The target is a DUF6817 domain-containing protein from Vibrio, and the sequence shown may be just one domain of it. The site is mostly helical, with charged side chains beside a hydrophobic patch, and the binder is a 114-residue nanobody.

Target sequence: MDKNKVYGRHHTSHLVHTAKILSDNGCNAATVVAGALHSLYDDAPMYGNKGANYNDRDTIIDIVGRDVEQLIFLYSKVHTARDFKQISSNDGGFVIHTENGDILLSDSELNCLADILLSDMIEQIVWCVDHKKLFTIEEAQEHLAKLVEVSQYATLSIRQLFDRYWKMSCAQA

Starting nanobody: QVQLVESGGGLVQVGGSLRLSCVVSGSSSSLIMLGWYRQAPGKRREMVADIYSSGDIDYAGSVKGRFTISRDNAKKTSYLQMNNVKPEDTGVYYCRLLREGDYWGQGTQVTVSS

Predicted structure:
Amino acid sequence: MDKNKVYGRHHTSHLVHTAKILSDNGCNAATVVAGALHSLYDDAPMYGNKGANYNDRDTIIDIVGRDVEQLIFLYSKVHTARDFKQISSNDGGFVIHTENGDILLSDSELNCLADILLSDMIEQIVWCVDHKKLFTIEEAQEHLAKLVEVSQYATLSIRQLFDRYWKMSCAQA
Amino acid sequence: QVQLVESGGGLVQVGGSLRLSCVVSGSSSSLIMLGWYRQAPGKRREMVADIYSSGDIDYAGSVKGRFTISRDNAKKTSYLQMNNVKPEDTGVYYCRLLREGDYWGQGTQVTVSS
């Protein structure tokens, strides 16, 4: 889904604002940096810019560190609200069942991915409501509704941020 | 008081079909998402299908191509058409409504027999 190309928005602004949401809500440094780079790999180039591909992973690891790169990589595989509806748990973590196979996640990785996805989507939804009025309140509410399942895997502060937007959308709609 | 009442459960042979219905009463006219979830014995409740007011639909991978969710907004009803059922489809099926709150029906048993 290429929302930002439709809107003509500068790619860097979205990434910076996503990272700011994560930082302002107490997410750890790896999550914040991964949020700033969440579209780095090529599976969904939202702004028309060429990102890195999976052959570049070692180079990216050398630049940002293994923990940051792992989150960016996982986000390229698990980055839709639908993915979070297809999770099973086991004794050591979680399995997300995708069309292309199972993705194993630790508790921490799942929390970080949920935090990034919520921040990514909240940033875009708020921008579309506030700027150019691309979303009605009802459209924003439906986009937030799709994230309710994701929010249960987020860290407390990001969950609370989501809940505030969700509650606000329900009151105005 | 929002209430969700499922119907249509029962016994069905492997490869057969069954249609579940869920009637919503007591809610406002805005039904943001209607869903079907299921729980087999000893397992967690899992998503089967969600349908949004826009018409967007999410299916679990295990049912895609076999099950179809639909909604009738005038009757405040969601439907789950289950085709080509398999033994792993056995379980209690719950209707879900999402709006500002999260509401669940009491469940209807579906048993797939060989």

All structures and outcomes here come from computation rather than experiment. Numbering is sequential along each chain and follows no antibody scheme. Every substitution is made in the binder, on the best design so far, called the parent.

Problem: Trial 1 combines I32S in CDR1 with S53H in CDR2. I32 rests against target Q141 and W166, and S53 hydrogen-bonds to target E142. Where does the variant stand relative to the parent?

Solution: Behind it in predicted binding. S32 only grazes target Q141, and H53 hardly reaches E142. Losing isoleucine's hydrophobic bulk is a plausible cause, but this trial cannot separate the two substitutions.

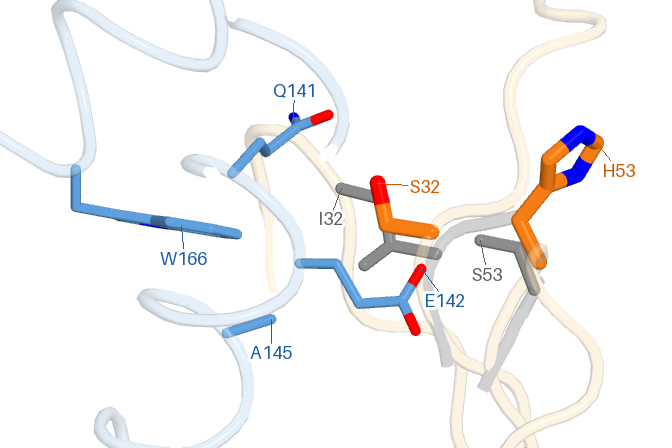
I32S and S53H near target Q141, E142, A145 and W166, with old side chains gray, new ones orange and target residues blue. Throughout, dashed lines are the polar contacts of just the one model drawn; the text follows the consensus of the predictions, so the two can differ.

Problem: Trial 2 makes L98E in CDR3, where leucine lies against target A145, V148 and W166. Is this favourable or unfavourable for binding?

Solution: Strongly unfavourable, by prediction. The variant cannot be placed reliably on the target, probably because burying a carboxylate against this hydrophobic patch is costly.

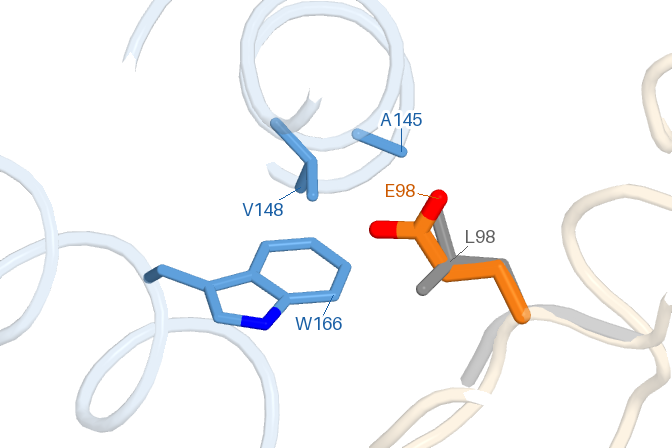
L98E laid onto the parent's pose, with target A145, V148 and W166.

Problem: Trial 3 makes E100D, shortening a CDR3 side chain that touches target C170. Does this help or hurt binding?

Solution: Neither, as computed, so the parent stays. D100 keeps the charge and the C170 contact, which may be enough. Binder G61 loses its backbone hydrogen bond to target Q86 at no evident cost.

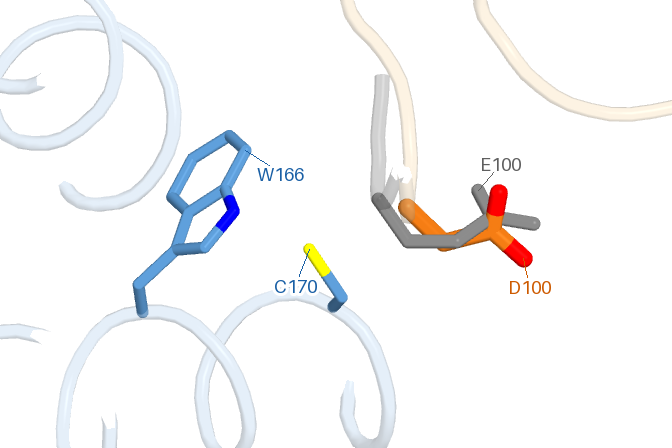
E100D with target W166 and C170.

Problem: Trial 4 makes L98V, replacing the leucine that meets target A145, V148 and W166. Does it raise binding?

Solution: It doesn't; predicted binding falls. V98 reaches only W166, and binder Y52 loses contact with target A145. Valine is hydrophobic but seems too short to cover the patch.

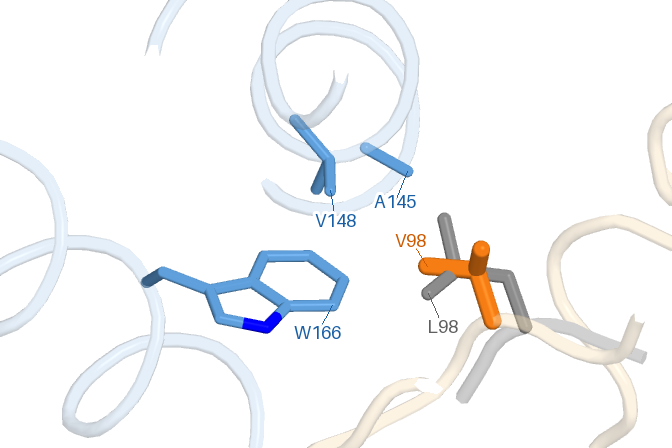
L98V with target A145, V148 and W166.

Problem: Trial 5 pairs L98F with R99L in CDR3. L98 covers that same patch, while R99 only brushes target W166 and C170. How does the variant compare with the parent?

Solution: It is predicted to fall behind. F98 meets all of leucine's partners and L99 makes a backbone hydrogen bond to target W166, but binder D58 and E100 lose their packing against target R82 and C170, respectively. The larger ring may shift the binder, though neither substitution is isolated here.

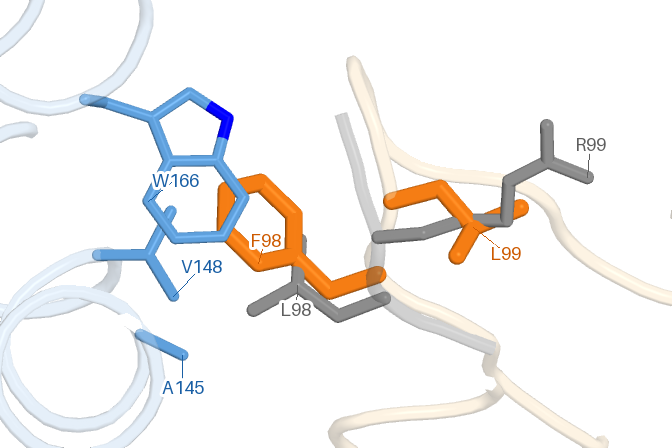
L98F and R99L with target A145, V148 and W166.

Problem: Trial 6 makes E100P, at the glutamate that lies against target C170. Is proline favourable here?

Solution: It is computed to be unfavourable. P100 still meets C170, but binder L98 loses contact with target W166. Proline restricts the backbone and may bend CDR3 away from its fit.

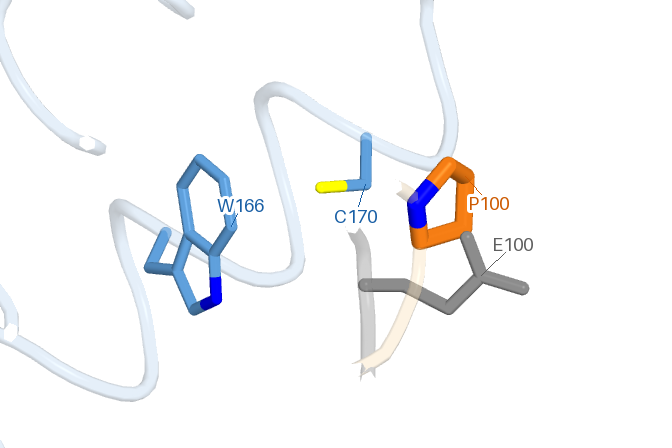
E100P with target W166 and C170.

Problem: Trial 7 makes E100F, putting an aromatic ring where glutamate touches target C170. Does it hurt or help?

Solution: It hurts predicted binding badly. No dependable pose emerges, so the new contacts are unknown. Since aspartate is tolerated, the ring may be too bulky, or the negative charge may matter.

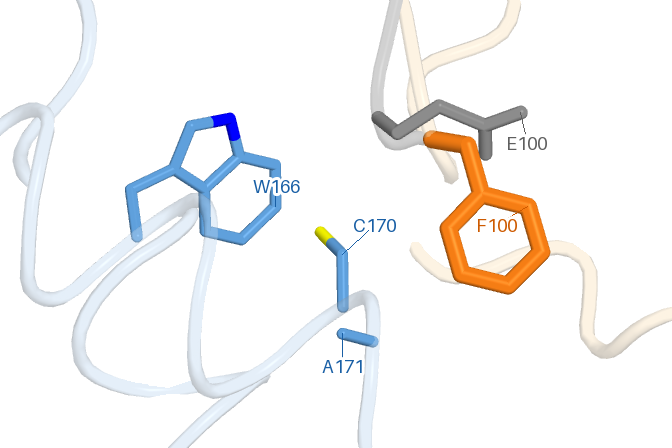
E100F with target W166, C170 and A171.

Problem: Trial 8 makes S30R in CDR1, where serine has no lasting contact with the target. Does binding rise?

Solution: It does in the prediction, and S30R is carried forward. R30 lies along target E138 and hydrogen-bonds to both its backbone and target Q141. Arginine's length and hydrogen-bond donors probably let it use a polar surface beyond serine's reach.

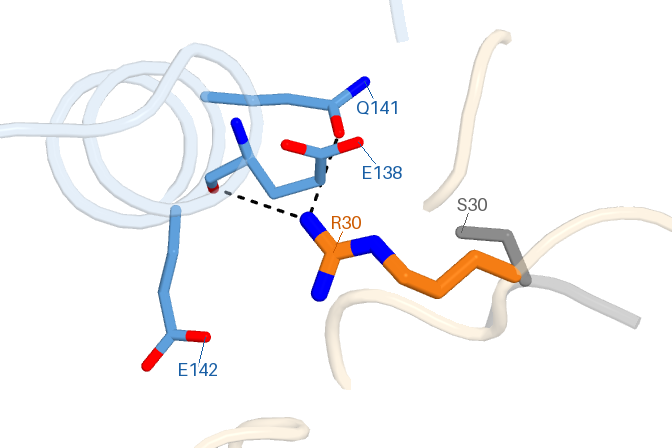
S30R with target E138, Q141 and E142.

Problem: Trial 9 combines S53H and Y59G in CDR2. S53 hydrogen-bonds to target E142, while Y59 only skims target R82 and Q86. Where does this variant stand?

Solution: Ahead of the parent in modelled binding, and both substitutions are kept. H53 scarcely meets E142, but G59 makes a backbone hydrogen bond to R82. Binder I32 regains contact with target W166, while binder G61 loses its bond to Q86. Glycine's flexibility may let the backbone approach the target, though this trial alone cannot assign the credit.

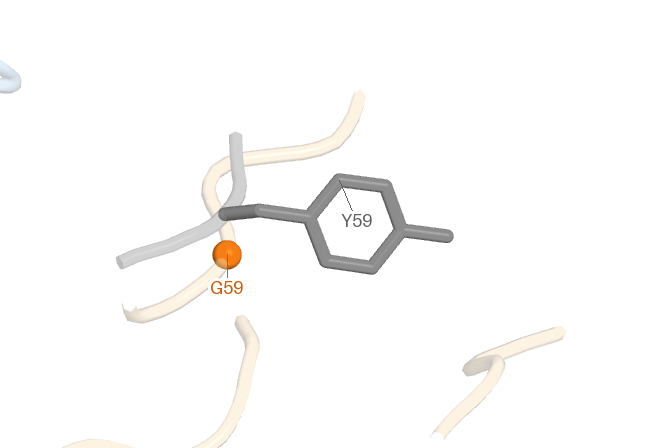
Y59G, with no target residue close enough to be drawn.

Problem: Trial 10 pairs D50I with S54N in CDR2. D50 forms a salt bridge with target K85, and S54 hydrogen-bonds to target E142 through backbone and side chain. Is the pair favourable or unfavourable?

Solution: Highly unfavourable, as computed, with no trustworthy pose. Isoleucine cannot balance lysine's charge, and asparagine may not fit where serine does. Either or both could be responsible.

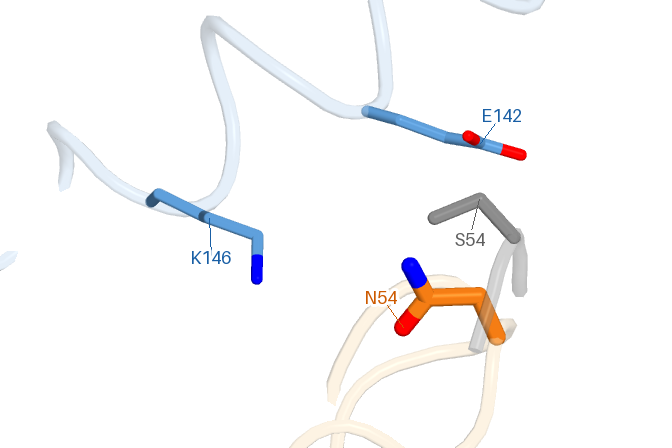
S54N with target E142 and K146.

Problem: Trial 11 makes R30P, replacing the arginine that engages target E138 and Q141. Does this help or hurt?

Solution: It is predicted to hurt. P30 has no stable contact with the target, which supports the idea that arginine's reach and hydrogen bonds matter.

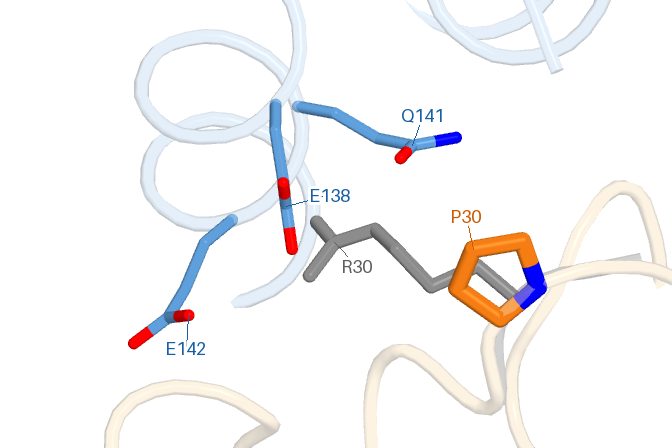
R30P with target E138, Q141 and E142.

Problem: Trial 12 makes H53S, restoring serine where histidine only grazes target E142. Does that strengthen binding?

Solution: It doesn't; predicted binding is flat, and the parent keeps H53. The hydrogen bond to E142 returns, as does the one between binder G61 and target Q86, so these bonds seem to add little. With serine and histidine about equal, Y59G is the likely source of the gain in trial 9.

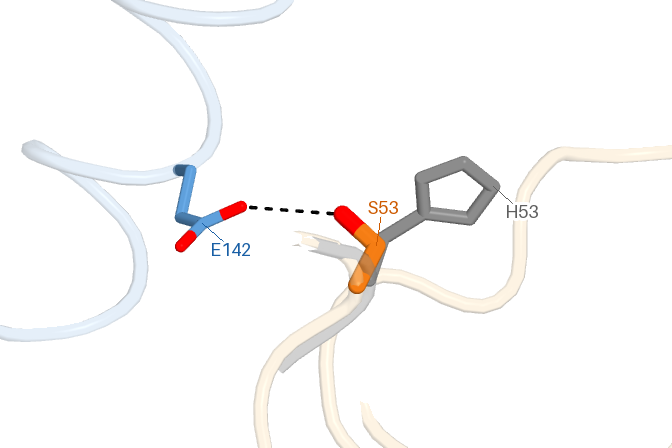
H53S with target E142.

Problem: Trial 13 makes Y52D in CDR2. The tyrosine hydrogen-bonds to target K85 and lies across target E142, A145 and K146. Where does the variant stand against the parent?

Solution: Far behind, by prediction, and without a reliable pose. Aspartate lacks the ring's broad surface and may also be repelled by E142.

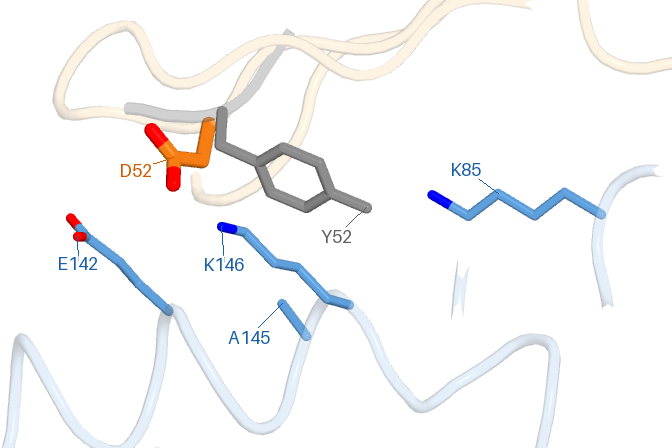
Y52D with target K85, E142, A145 and K146.

Problem: Trial 14 makes D50W, at the aspartate paired with target K85. Is it favourable for binding?

Solution: It is modelled as very unfavourable, and the binder finds no convincing placement. Tryptophan cannot form the salt bridge and may crowd its neighbours. Both variants lacking D50 fare very poorly, suggesting that the charge pair is central.

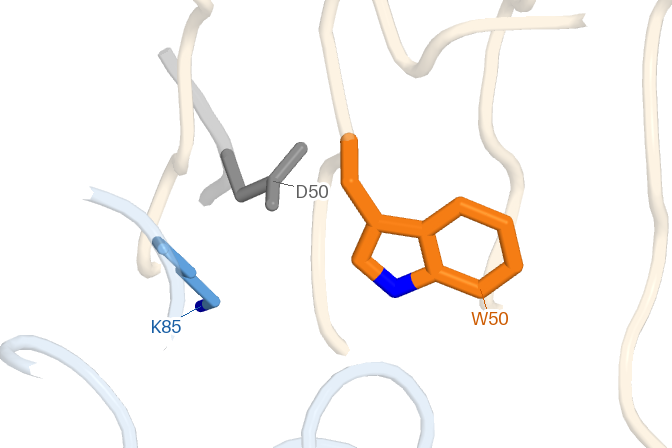
D50W with target K85.

Problem: Trial 15 makes R99L alone, where arginine lightly touches target W166 and C170. Does it hurt or help?

Solution: It helps predicted binding and joins the parent. L99 only brushes W166, so the contacts do not explain the gain. The result points to L98F as the liability in trial 5, although the parent differs.

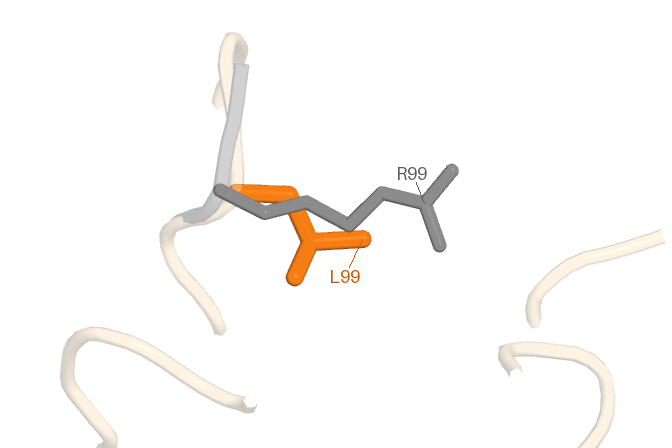
R99L, with no target residue near enough to be drawn.

Problem: Trial 16 makes Y52H, at the tyrosine that bonds to target K85 and covers target E142, A145 and K146. Does it raise binding?

Solution: No, it lowers computed binding. H52 keeps the packing but loses the K85 hydrogen bond, and binder S54 loses its backbone bond to E142. The smaller ring probably cannot reach as far as tyrosine's hydroxyl.

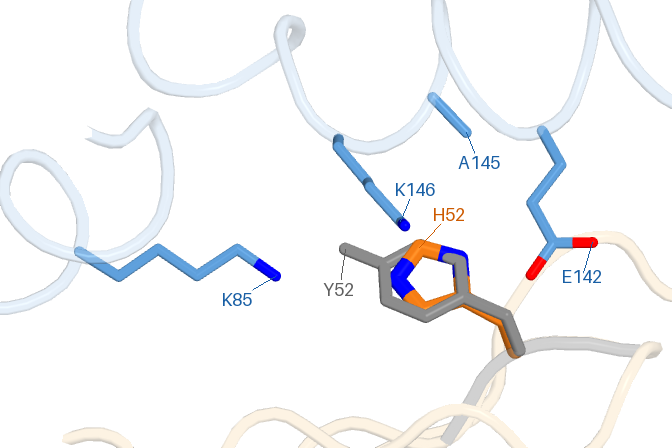
Y52H with target K85, E142, A145 and K146.

Problem: Trial 17 combines M33E in CDR1 with D58H in CDR2. M33 hardly meets target K85, while D58 forms a salt bridge with it and rests against target R82. How does the variant stand?

Solution: Behind the parent in predicted binding. E33 gains a salt bridge to K85, while H58 keeps only the R82 contact. The new bridge may be a poor replacement for the old, but the two effects are not separated.

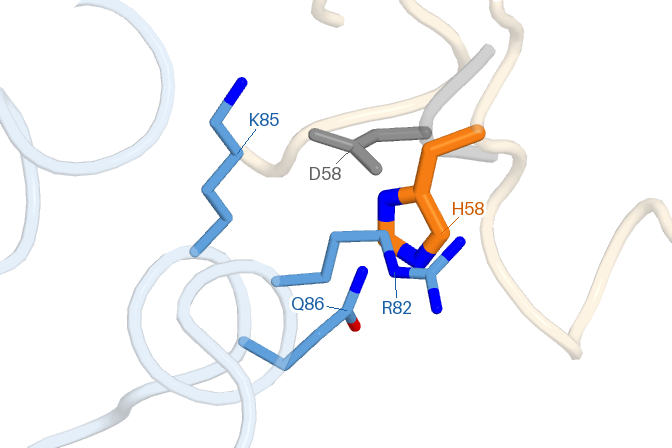
D58H with target R82, K85 and Q86.

Problem: Trial 18 pairs I32Y with Y52L. I32 contacts target Q141 and W166, and Y52 links target K85 with E142, A145 and K146. Is this favourable or unfavourable?

Solution: Sharply unfavourable in the prediction, with no credible pose. L52 lacks tyrosine's ring and hydroxyl, and Y32 may be too large for its space. Their shares of the loss are unknown.

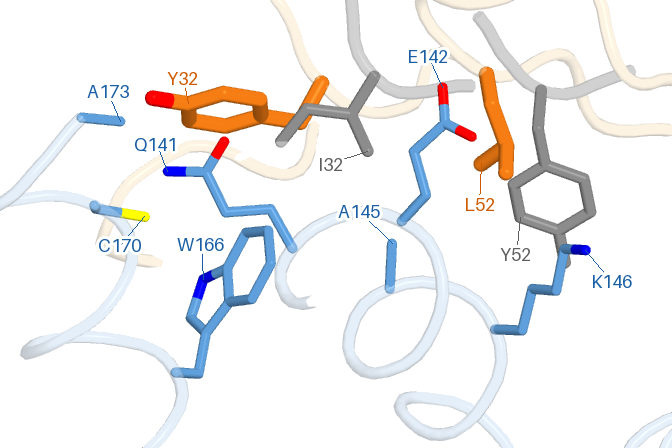
I32Y and Y52L with target Q141, E142, A145, K146, W166, C170 and A173.

The best design overall carries S30R, S53H, Y59G and R99L. It is predicted to bind far better than the starting nanobody, and its interface is modelled with confidence.

Final nanobody: QVQLVESGGGLVQVGGSLRLSCVVSGSSSRLIMLGWYRQAPGKRREMVADIYHSGDIDGAGSVKGRFTISRDNAKKTSYLQMNNVKPEDTGVYYCRLLLEGDYWGQGTQVTVSS

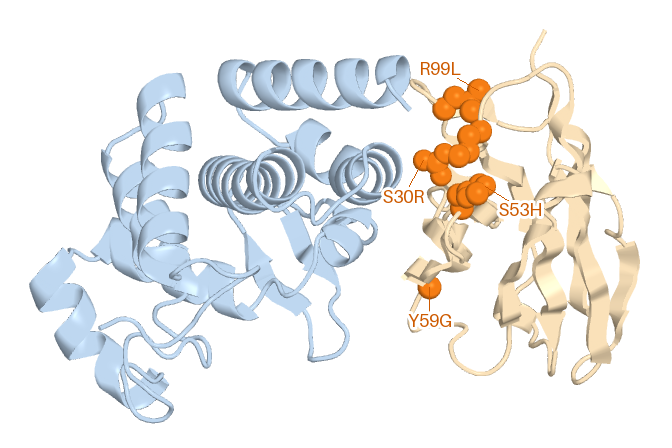
The whole final complex, with the target pale blue, the binder pale orange and side chains that differ from the start as orange spheres.

What does this target want from a binder? The predictions favour aspartates at binder positions 50 and 58 to pair with target K85, and a tyrosine at 52 that bonds to the same lysine while covering target E142, A145 and K146. Around target W166 they favour medium-sized aliphatic side chains: leucine at binder position 98 and probably isoleucine at 32. Binder S54 bonds to target E142 but is never changed alone, and the salt bridges from binder D56 to target K146 and from binder R96 to target E149 go untested.

Around that core, the predictions favour arginine at binder position 30 to reach target E138 and Q141, glycine at 59, leucine at 99 and an acidic residue at 100, while 53 accepts serine or histidine. They argue against hydrophobic replacements for D50, smaller residues at 52, proline at 30, proline or phenylalanine at 100, and an acidic, shorter or probably bulkier side chain at 98.